Our target was a DUF6916 family protein from Sphingomonas: MADEKLVLEDFAPHVGTDFTIPRAESSDLVAFKLIDAKPLPHKPNFGDFRDPFQLVFRVADQDVQPQGLYRLSHPMMGDQDIFLVPAGRSEAGVDYCATFN

And here is the 89-residue minibinder we started from: MSELERLARELIAKGEALIETIDRILEEMERKGFDNTEIYLDLYYTRYEAKMLLENALDSEDVTRQSIKFVEENKVRVKMLYRQFKALQ

Predicted starting complex, target first:
């Protein structure tokens, strides 16, 4: 069985839905809403490498979570280990970016 | 000067230094024909992400501190990647 890397098309149908931190770590469930999924530019001659893309998640609270690897759970995609970097804060909450290359 | 302004200046200084280091390495790798390697891709997208963080609105001390952490950790990672590249030669 070949390992398959995640691609933009795996996430794009789920824009607008919540990914959550597994319950085992917290009595509070933290929702990371996937608010954007977009391709990134890539250099010519990248060969067989995956087409790069970026995800943006929003957490609707003002506390900034540290950058790091998060196990996010989704009803359709299951558990996904995603490295998140805080990238902005607004009245809507805190935005986190994940870059796949 | 506010704490946010101080943090923003620190992020810009460290982030620009990181990007300049990455650019120098990418140019060397391109010149030597290593621009089709995983090391090159890792450096290329590390640069992209650093650039993005520098271009974001810097309106939160906590977000800016995390961006500085990203830059500092990636300074170490970039040095490691360069050593791996030099070992290929």
């Amino acid at each position: 069985m070949a390992d398959e890397k995640l691609v933009l098309e795996d996430f794009a149908p789920h824009v607008g839905t919540d990914f959550t931190i597994p319950r085992a770590e917290s009595s509070d469930l933290v929702a990371f809403k996937l608010i954007d999924a977009k391709p990134l530019p890539h250099k010519p001659n990248f060969g067989d490498f995956r087409d790069p893309f970026q995800l943006v998640f929003r957490v609707a609270d003002q506390d900034v979570q540290p950058q790091g690897l998060y196990r996010l759970s989704h009803p359709m995609m299951g558990d996904q280990d995603i490295f998140l970097v805080p990238a902005g804060r607004s009245e809507a909450g805190v935005d986190y970016c994940a870059t796949f290359n | 000067m506010s704490e946010l302004e101080r943090l923003a200046r620190e992020l810009i200084a460290k982030g620009e230094a990181l990007i300049e280091t990455i650019d120098r390495i990418l140019e060397e790798m391109e010149r030597k024909g290593f621009d089709n390697t995983e090391i090159y891709l890792d450096l290329y997208y590390t640069r992209y992400e650093a650039k993005m963080l520098l271009e974001n609105a810097l309106d939160s001390e906590d977000v800016t501190r995390q961006s500085i952490k990203f830059v500092e950790e990636n300074k170490v990672r970039v040095k490691m990647l360069y050593r791996q590249f030099k070992a290929l030669q």

The structures and outcomes that follow are all model predictions, and experiments might show something different.

Let me walk you around the site. On one side, a target loop offered Leu40, Pro41, Lys43, Phe46 and Phe49 to the binder's tyrosine-rich second helix. On the other, the binder's third helix lay against a target strand running from Val85 to Arg89 and a loop running from Val64 to Gln67. Each candidate was built on the best design so far and compared with it.

## Candidate 1: Tyr45Thr + Asp59Trp

With Tyr45Thr + Asp59Trp, the binder was predicted to bind less strongly. Tyr45, on helix 2, had hydrogen-bonded to the backbone of target Pro41 and touched His42 and Phe46. Threonine gave these up, though it reached target Leu40 and bonded to Asn101. In the binder's loop, Asp59 had grazed target Arg89, while tryptophan found no lasting partner. Either mutation could have been responsible, and the starting design stayed.

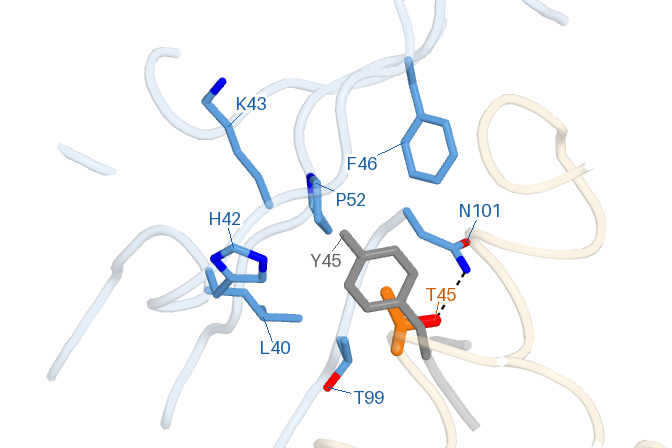
Tyr45Thr near target Leu40, His42, Phe46, Pro52 and Asn101, with the old side chain gray, the new one orange and target residues blue. Dashes in these pictures mark polar contacts in a single prediction; the text goes by what most predictions agree on, which may be fewer bonds.

## Candidate 2: Gln66Ala

In the model, Gln66Ala rendered the binder far less sticky. From helix 3, glutamine had rested against target Pro66 and Pro86 and hydrogen-bonded to the backbone of Gln67. The alanine variant could not be placed reliably, plausibly because a methyl group has neither that reach nor a polar tip, and it was dropped.

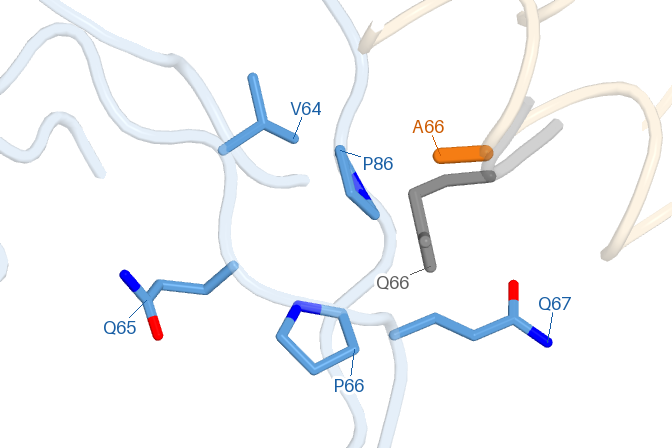
Gln66Ala beside target Pro66, Gln67 and Pro86.

## Candidate 3: Leu53Met

For Leu53Met, predicted affinity declined sharply. Leu53, on helix 2, had sat against Val85 and Ala87 of the target strand. Methionine is also hydrophobic, but it is longer and more flexible, so leucine's branched shape may have mattered. The variant gave no trustworthy complex in which to check, and leucine stayed.

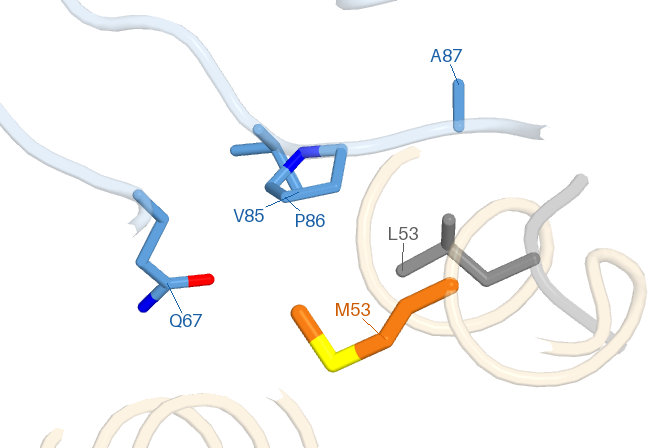
Leu53Met beside target Val85, Pro86 and Ala87.

## Candidate 4: Glu73Asp

Glu73Asp made for a tighter binder in the prediction, and this became the best design so far. Both acids hydrogen-bonded from helix 3 to target Gln67, so the contacts did not explain the gain. Perhaps the shorter aspartate gave up less freedom of movement to make that bond.

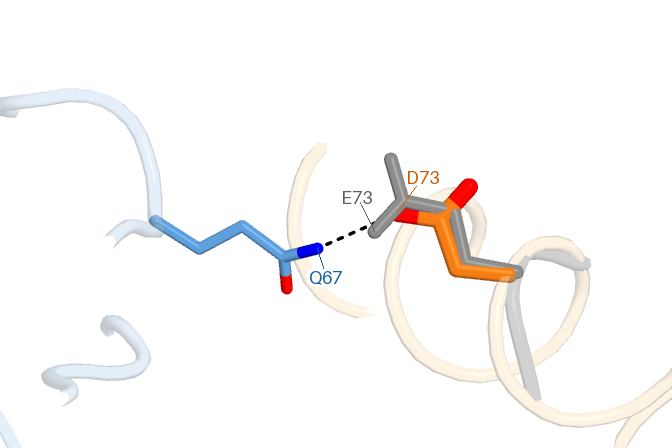
Glu73Asp beside target Gln67.

## Candidate 5: Val63Ile + Thr64Ala

Set against the best design so far, Val63Ile + Thr64Ala showed superior computed binding, and both helix 3 mutations were carried forward. Isoleucine met the same target residues as valine: Val64, Pro86, Ala87 and Gly88. Binder position 64 had no persistent contact before or after. Farther off, binder Asn36 and Asp42 gained hydrogen bonds to target Lys43 and Asn101, respectively. Isoleucine's extra carbon may have filled its patch better, but we can't credit either mutation alone.

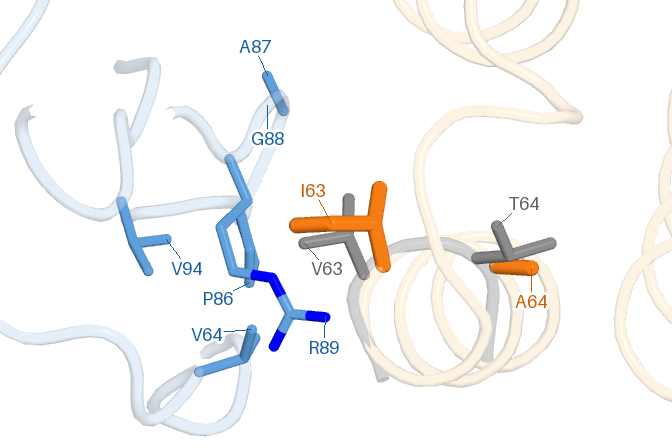
Val63Ile + Thr64Ala near target Val64, Pro86, Ala87 and Gly88.

## Candidate 6: Asp59Ile

The effect of Asp59Ile was to reduce modelled engagement with the target. This loop aspartate had touched target Gly88 and hydrogen-bonded to the backbone of Arg89. Isoleucine lay against both, but its side chain cannot form hydrogen bonds. That may explain the decline, although contacts around target Lys43 also shifted. Aspartate was retained.

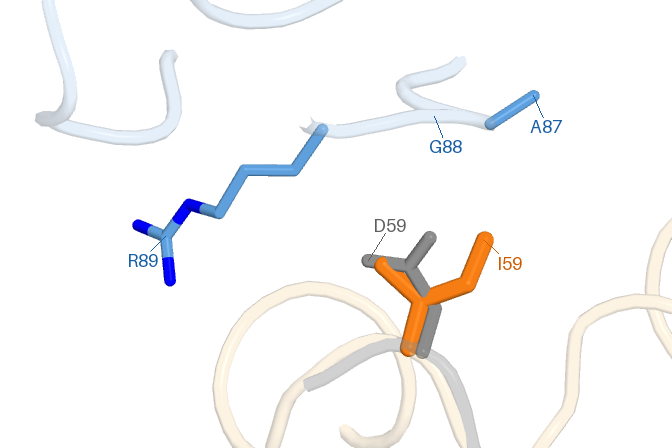
Asp59Ile beside target Ala87, Gly88 and Arg89.

## Candidate 7: Asp62Ala

Given Asp62Ala, the binder was expected to bind much less strongly. Alanine, on helix 3, still touched target Val64, but aspartate's salt bridge to Arg89 was gone, as were the binder's distant hydrogen bonds to target Lys43 and Asn101. Losing the charge pair seemed the likeliest cause, and the mutation was set aside.

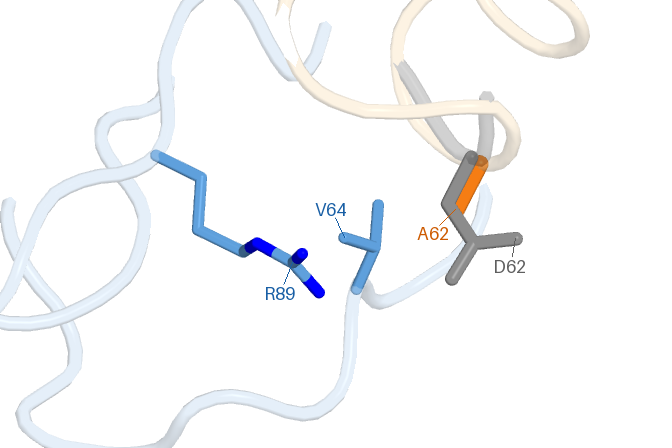
Asp62Ala beside target Val64 and Arg89.

## Candidate 8: Tyr44Trp

Tyr44Trp left the binder far less sticky, according to the prediction. This helix 2 tyrosine had leaned on target Lys43 and Pro44. The larger indole ring may not have fitted along that loop, though without a dependable structure we can only guess. Tyrosine stayed.

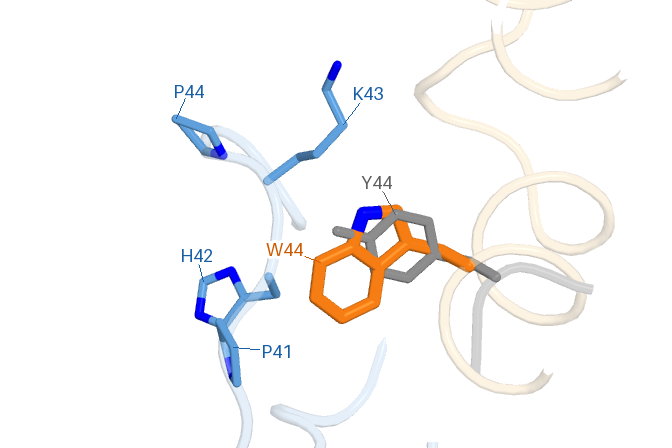
Tyr44Trp beside target Pro41, His42, Lys43 and Pro44.

## Candidate 9: Asn36Glu

For Asn36Glu, computed affinity declined. The asparagine, in a binder loop, had hydrogen-bonded to target Lys43. You might expect glutamate to pair with that lysine, but it only brushed target Asn45 and Phe49. It apparently gave up a bond for little in return, and was not kept.

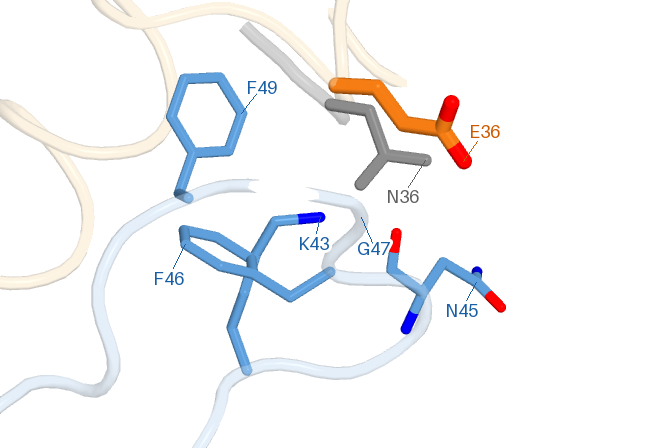
Asn36Glu near target Lys43, Asn45 and Phe49.

## Candidate 10: Tyr44Leu + Asn56His

Tyr44Leu + Asn56His was predicted to make a much looser binder. On helix 2, Tyr44 had lain along target Lys43 and Pro44, while Asn56 had hydrogen-bonded to the backbone of target Ala87. No convincing arrangement emerged for the variant. Losing the flat ring, the small amide or both could have been the cause, and neither mutation went forward.

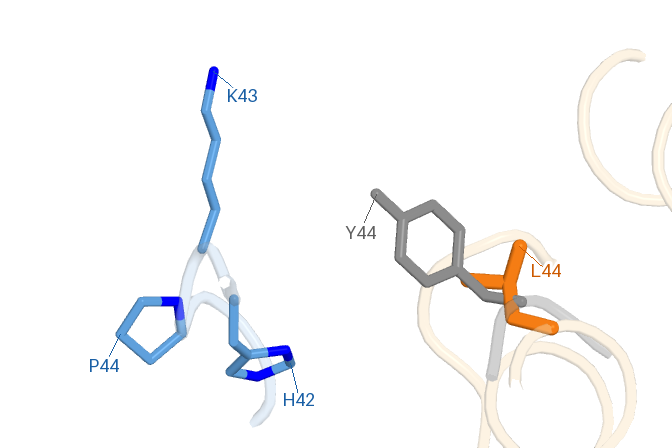
Tyr44Leu beside target His42, Lys43 and Pro44.

## Candidate 11: Leu41Ala + Phe70Arg

Compared with the best design so far, Leu41Ala + Phe70Arg had inferior modelled binding. On helix 2, leucine had touched target Lys43 and Phe49, whereas alanine met Phe46. On helix 3, arginine kept phenylalanine's contact with target Val85 and reached Phe83, but the binder's backbone hydrogen bond to target Gln67 disappeared. Both mutations removed hydrophobic surface, so either may have hurt, and both were dropped.

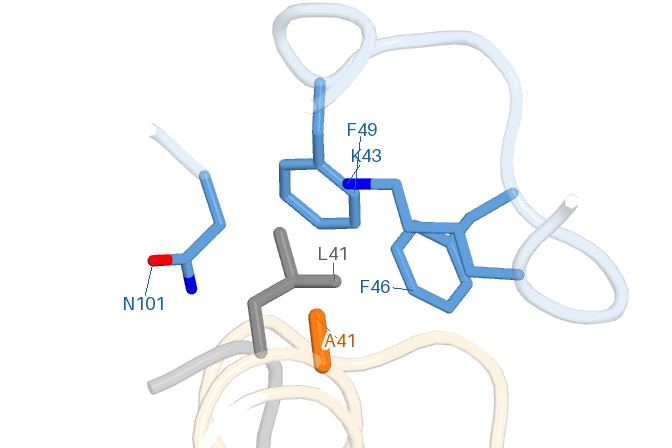
Leu41Ala near target Lys43, Phe46, Phe49 and Asn101.

## Candidate 12: Tyr45Lys

Under Tyr45Lys, predicted engagement was greatly reduced. The helix 2 tyrosine had nestled among target Leu40, Pro52 and Asn101, hydrogen-bonding to the backbone of Pro41 and Lys43. The variant's placement was uncertain, but a positive charge would probably be uncomfortable in this partly nonpolar spot near a target lysine. Tyrosine remained.

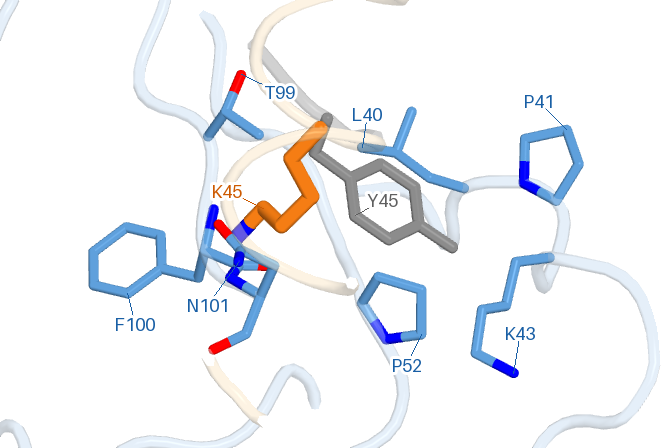
Tyr45Lys, laid onto the earlier design's pose, near target Leu40, Pro41, Lys43, Pro52 and Asn101.

## Candidate 13: Ser60Asp

With Ser60Asp, the binder was predicted to bind more strongly, giving us a new best design so far. The loop serine had only skimmed target Arg89, whereas aspartate formed a salt bridge with it, alongside binder Asp62. Binder Asp59 lost its hydrogen bond to that arginine's backbone, but the added charge pairing presumably outweighed the loss.

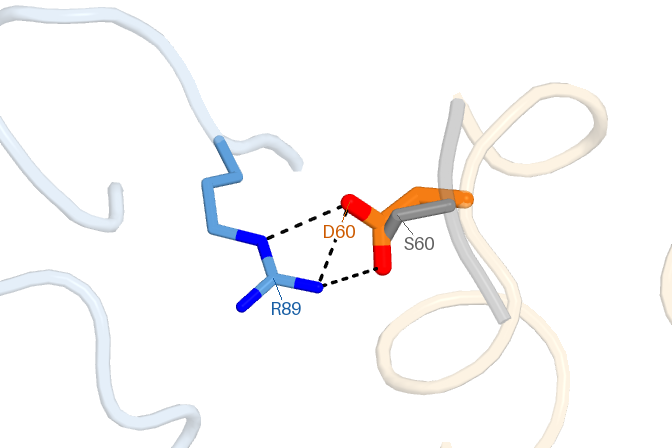
Ser60Asp beside target Arg89.

## Candidate 14: Tyr48Phe + Ile63Phe

Tyr48Phe + Ile63Phe rendered the modelled binder far less sticky. Tyr48, on helix 2, had covered target Leu40 and Pro41, and Ile63, on helix 3, had fitted against target Val64 and the strand around Ala87. With no reliable complex, we couldn't tell whether the missing hydroxyl at 48 or the added bulk at 63 mattered more. Neither mutation was kept.

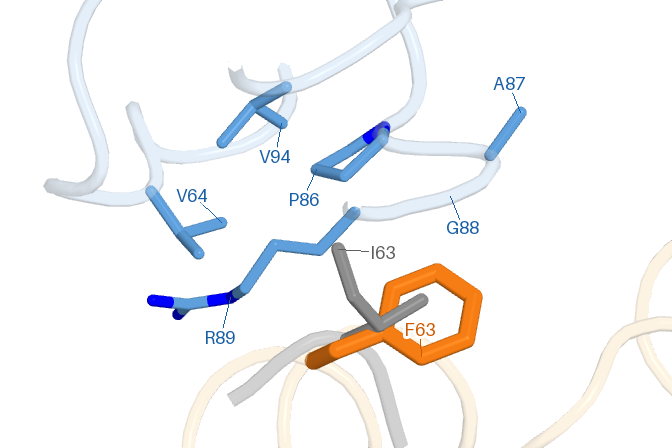
Ile63Phe near target Val64, Pro86, Ala87 and Gly88.

## Candidate 15: Tyr45Val

For Tyr45Val, predicted affinity held about steady, so the best design so far kept its tyrosine. Valine lost the hydrogen bond to target Pro41 but still touched Pro52 and Asn101 and added Thr99. Its helix 2 neighbours Leu41 and Tyr44 picked up target Pro52 and Phe46, respectively, perhaps compensating. So the ring seemed dispensable when a nonpolar residue replaced it. Threonine, which we saw earlier, is similar in shape, but it is more polar and came with a second mutation.

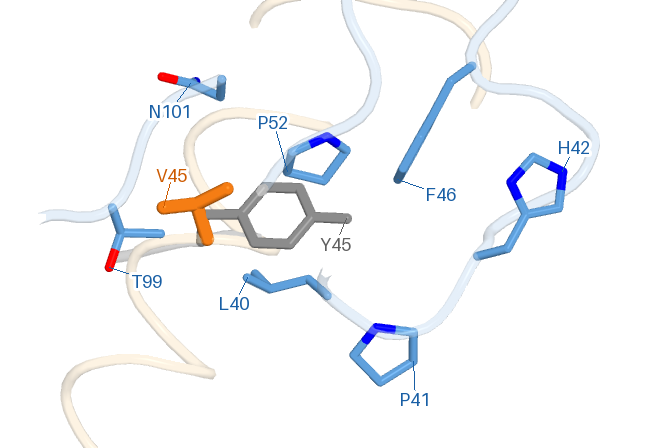
Tyr45Val near target Leu40, Pro41, Pro52, Thr99 and Asn101.

## Candidate 16: Tyr44Leu + Ile63Phe

Tyr44Leu + Ile63Phe made for a far looser binder in the prediction and was discarded. Binder Tyr44 had rested on target Lys43, and binder Ile63 on the patch around target Val64 and Pro86. The variant could not be positioned with confidence. Each mutation had already appeared in a pair that fared badly, which cast suspicion on both, but neither was tested alone.

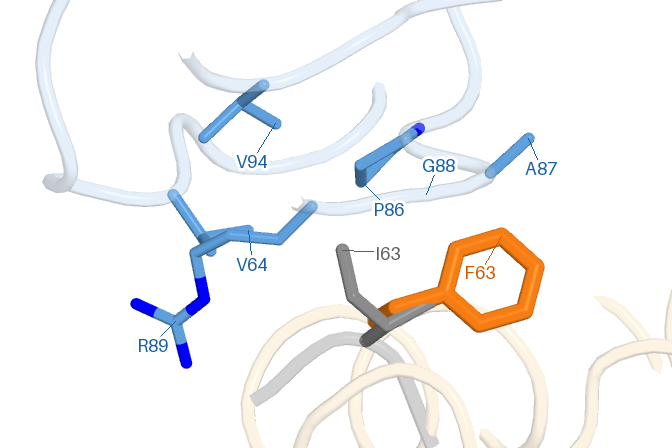
Ile63Phe, laid onto the earlier design's pose, near target Val64, Pro86, Ala87 and Gly88.

## Candidate 17: Phe70Met

Against the best design so far, the computed binding of Phe70Met was far inferior. Methionine, on helix 3, still touched target Val85 and added Gln67. However, binder Leu53 lost its own contact with Val85, and binder Glu49 lost its hydrogen bond and packing with target Thr99. The rigid ring may have helped seat both helices on the target's strands, and it was retained.

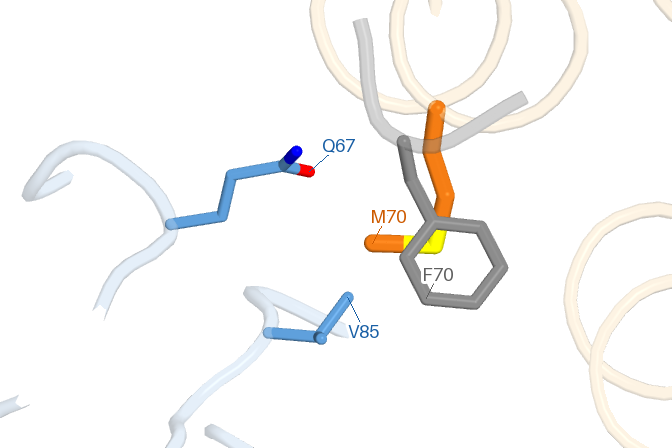
Phe70Met beside target Gln67 and Val85.

## The resulting design

The best design overall was candidate 13: MSELERLARELIAKGEALIETIDRILEEMERKGFDNTEIYLDLYYTRYEAKMLLENALDDEDIARQSIKFVEDNKVRVKMLYRQFKALQ

It carried Ser60Asp + Val63Ile + Thr64Ala + Glu73Asp. Its predicted binding was far better than the starting design's, and its interface was modelled with confidence.

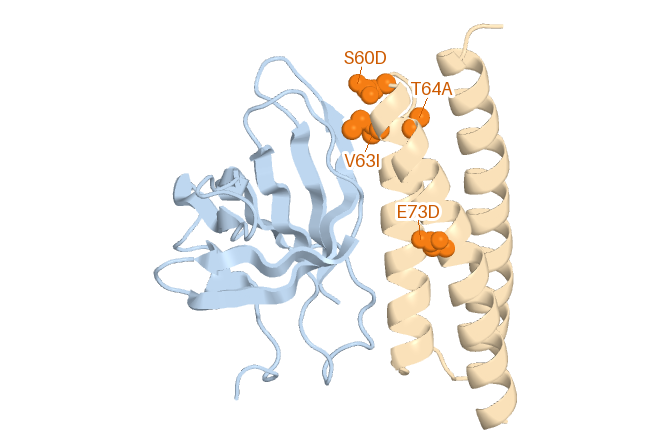
The whole final complex, with the target pale blue, the binder pale orange and side chains that differ from the start as orange spheres.

## What this target wants

So what did the predictions favor? Near target Arg89, they favored aspartates on the binder, with salt bridges from positions 60 and 62, and a preference over isoleucine at 59. Over the strand around target Val85 and Pro86, they favored particular hydrophobic shapes: leucine at 53, phenylalanine at 70 and, together with alanine at 64, isoleucine at 63. Toward target Gln67, they favored glutamine at 66 and aspartate at 73, although the latter's hydrogen bond was not among the final contacts.

Along the target loop around Lys43, the interface rested on binder Leu41 and the tyrosines at 40, 44, 45 and 48, with valine a workable alternative at 45. Binder Asp42 and Glu49 added hydrogen bonds to target Asn101 and Thr99.

The predictions argued most strongly against alanine at binder positions 62 or 66, methionine at 53 or 70, tryptophan at 44 and lysine at 45, and also against glutamate at 36. Leucine at 44 and phenylalanine at 63 looked risky too, though only on the evidence of paired mutations.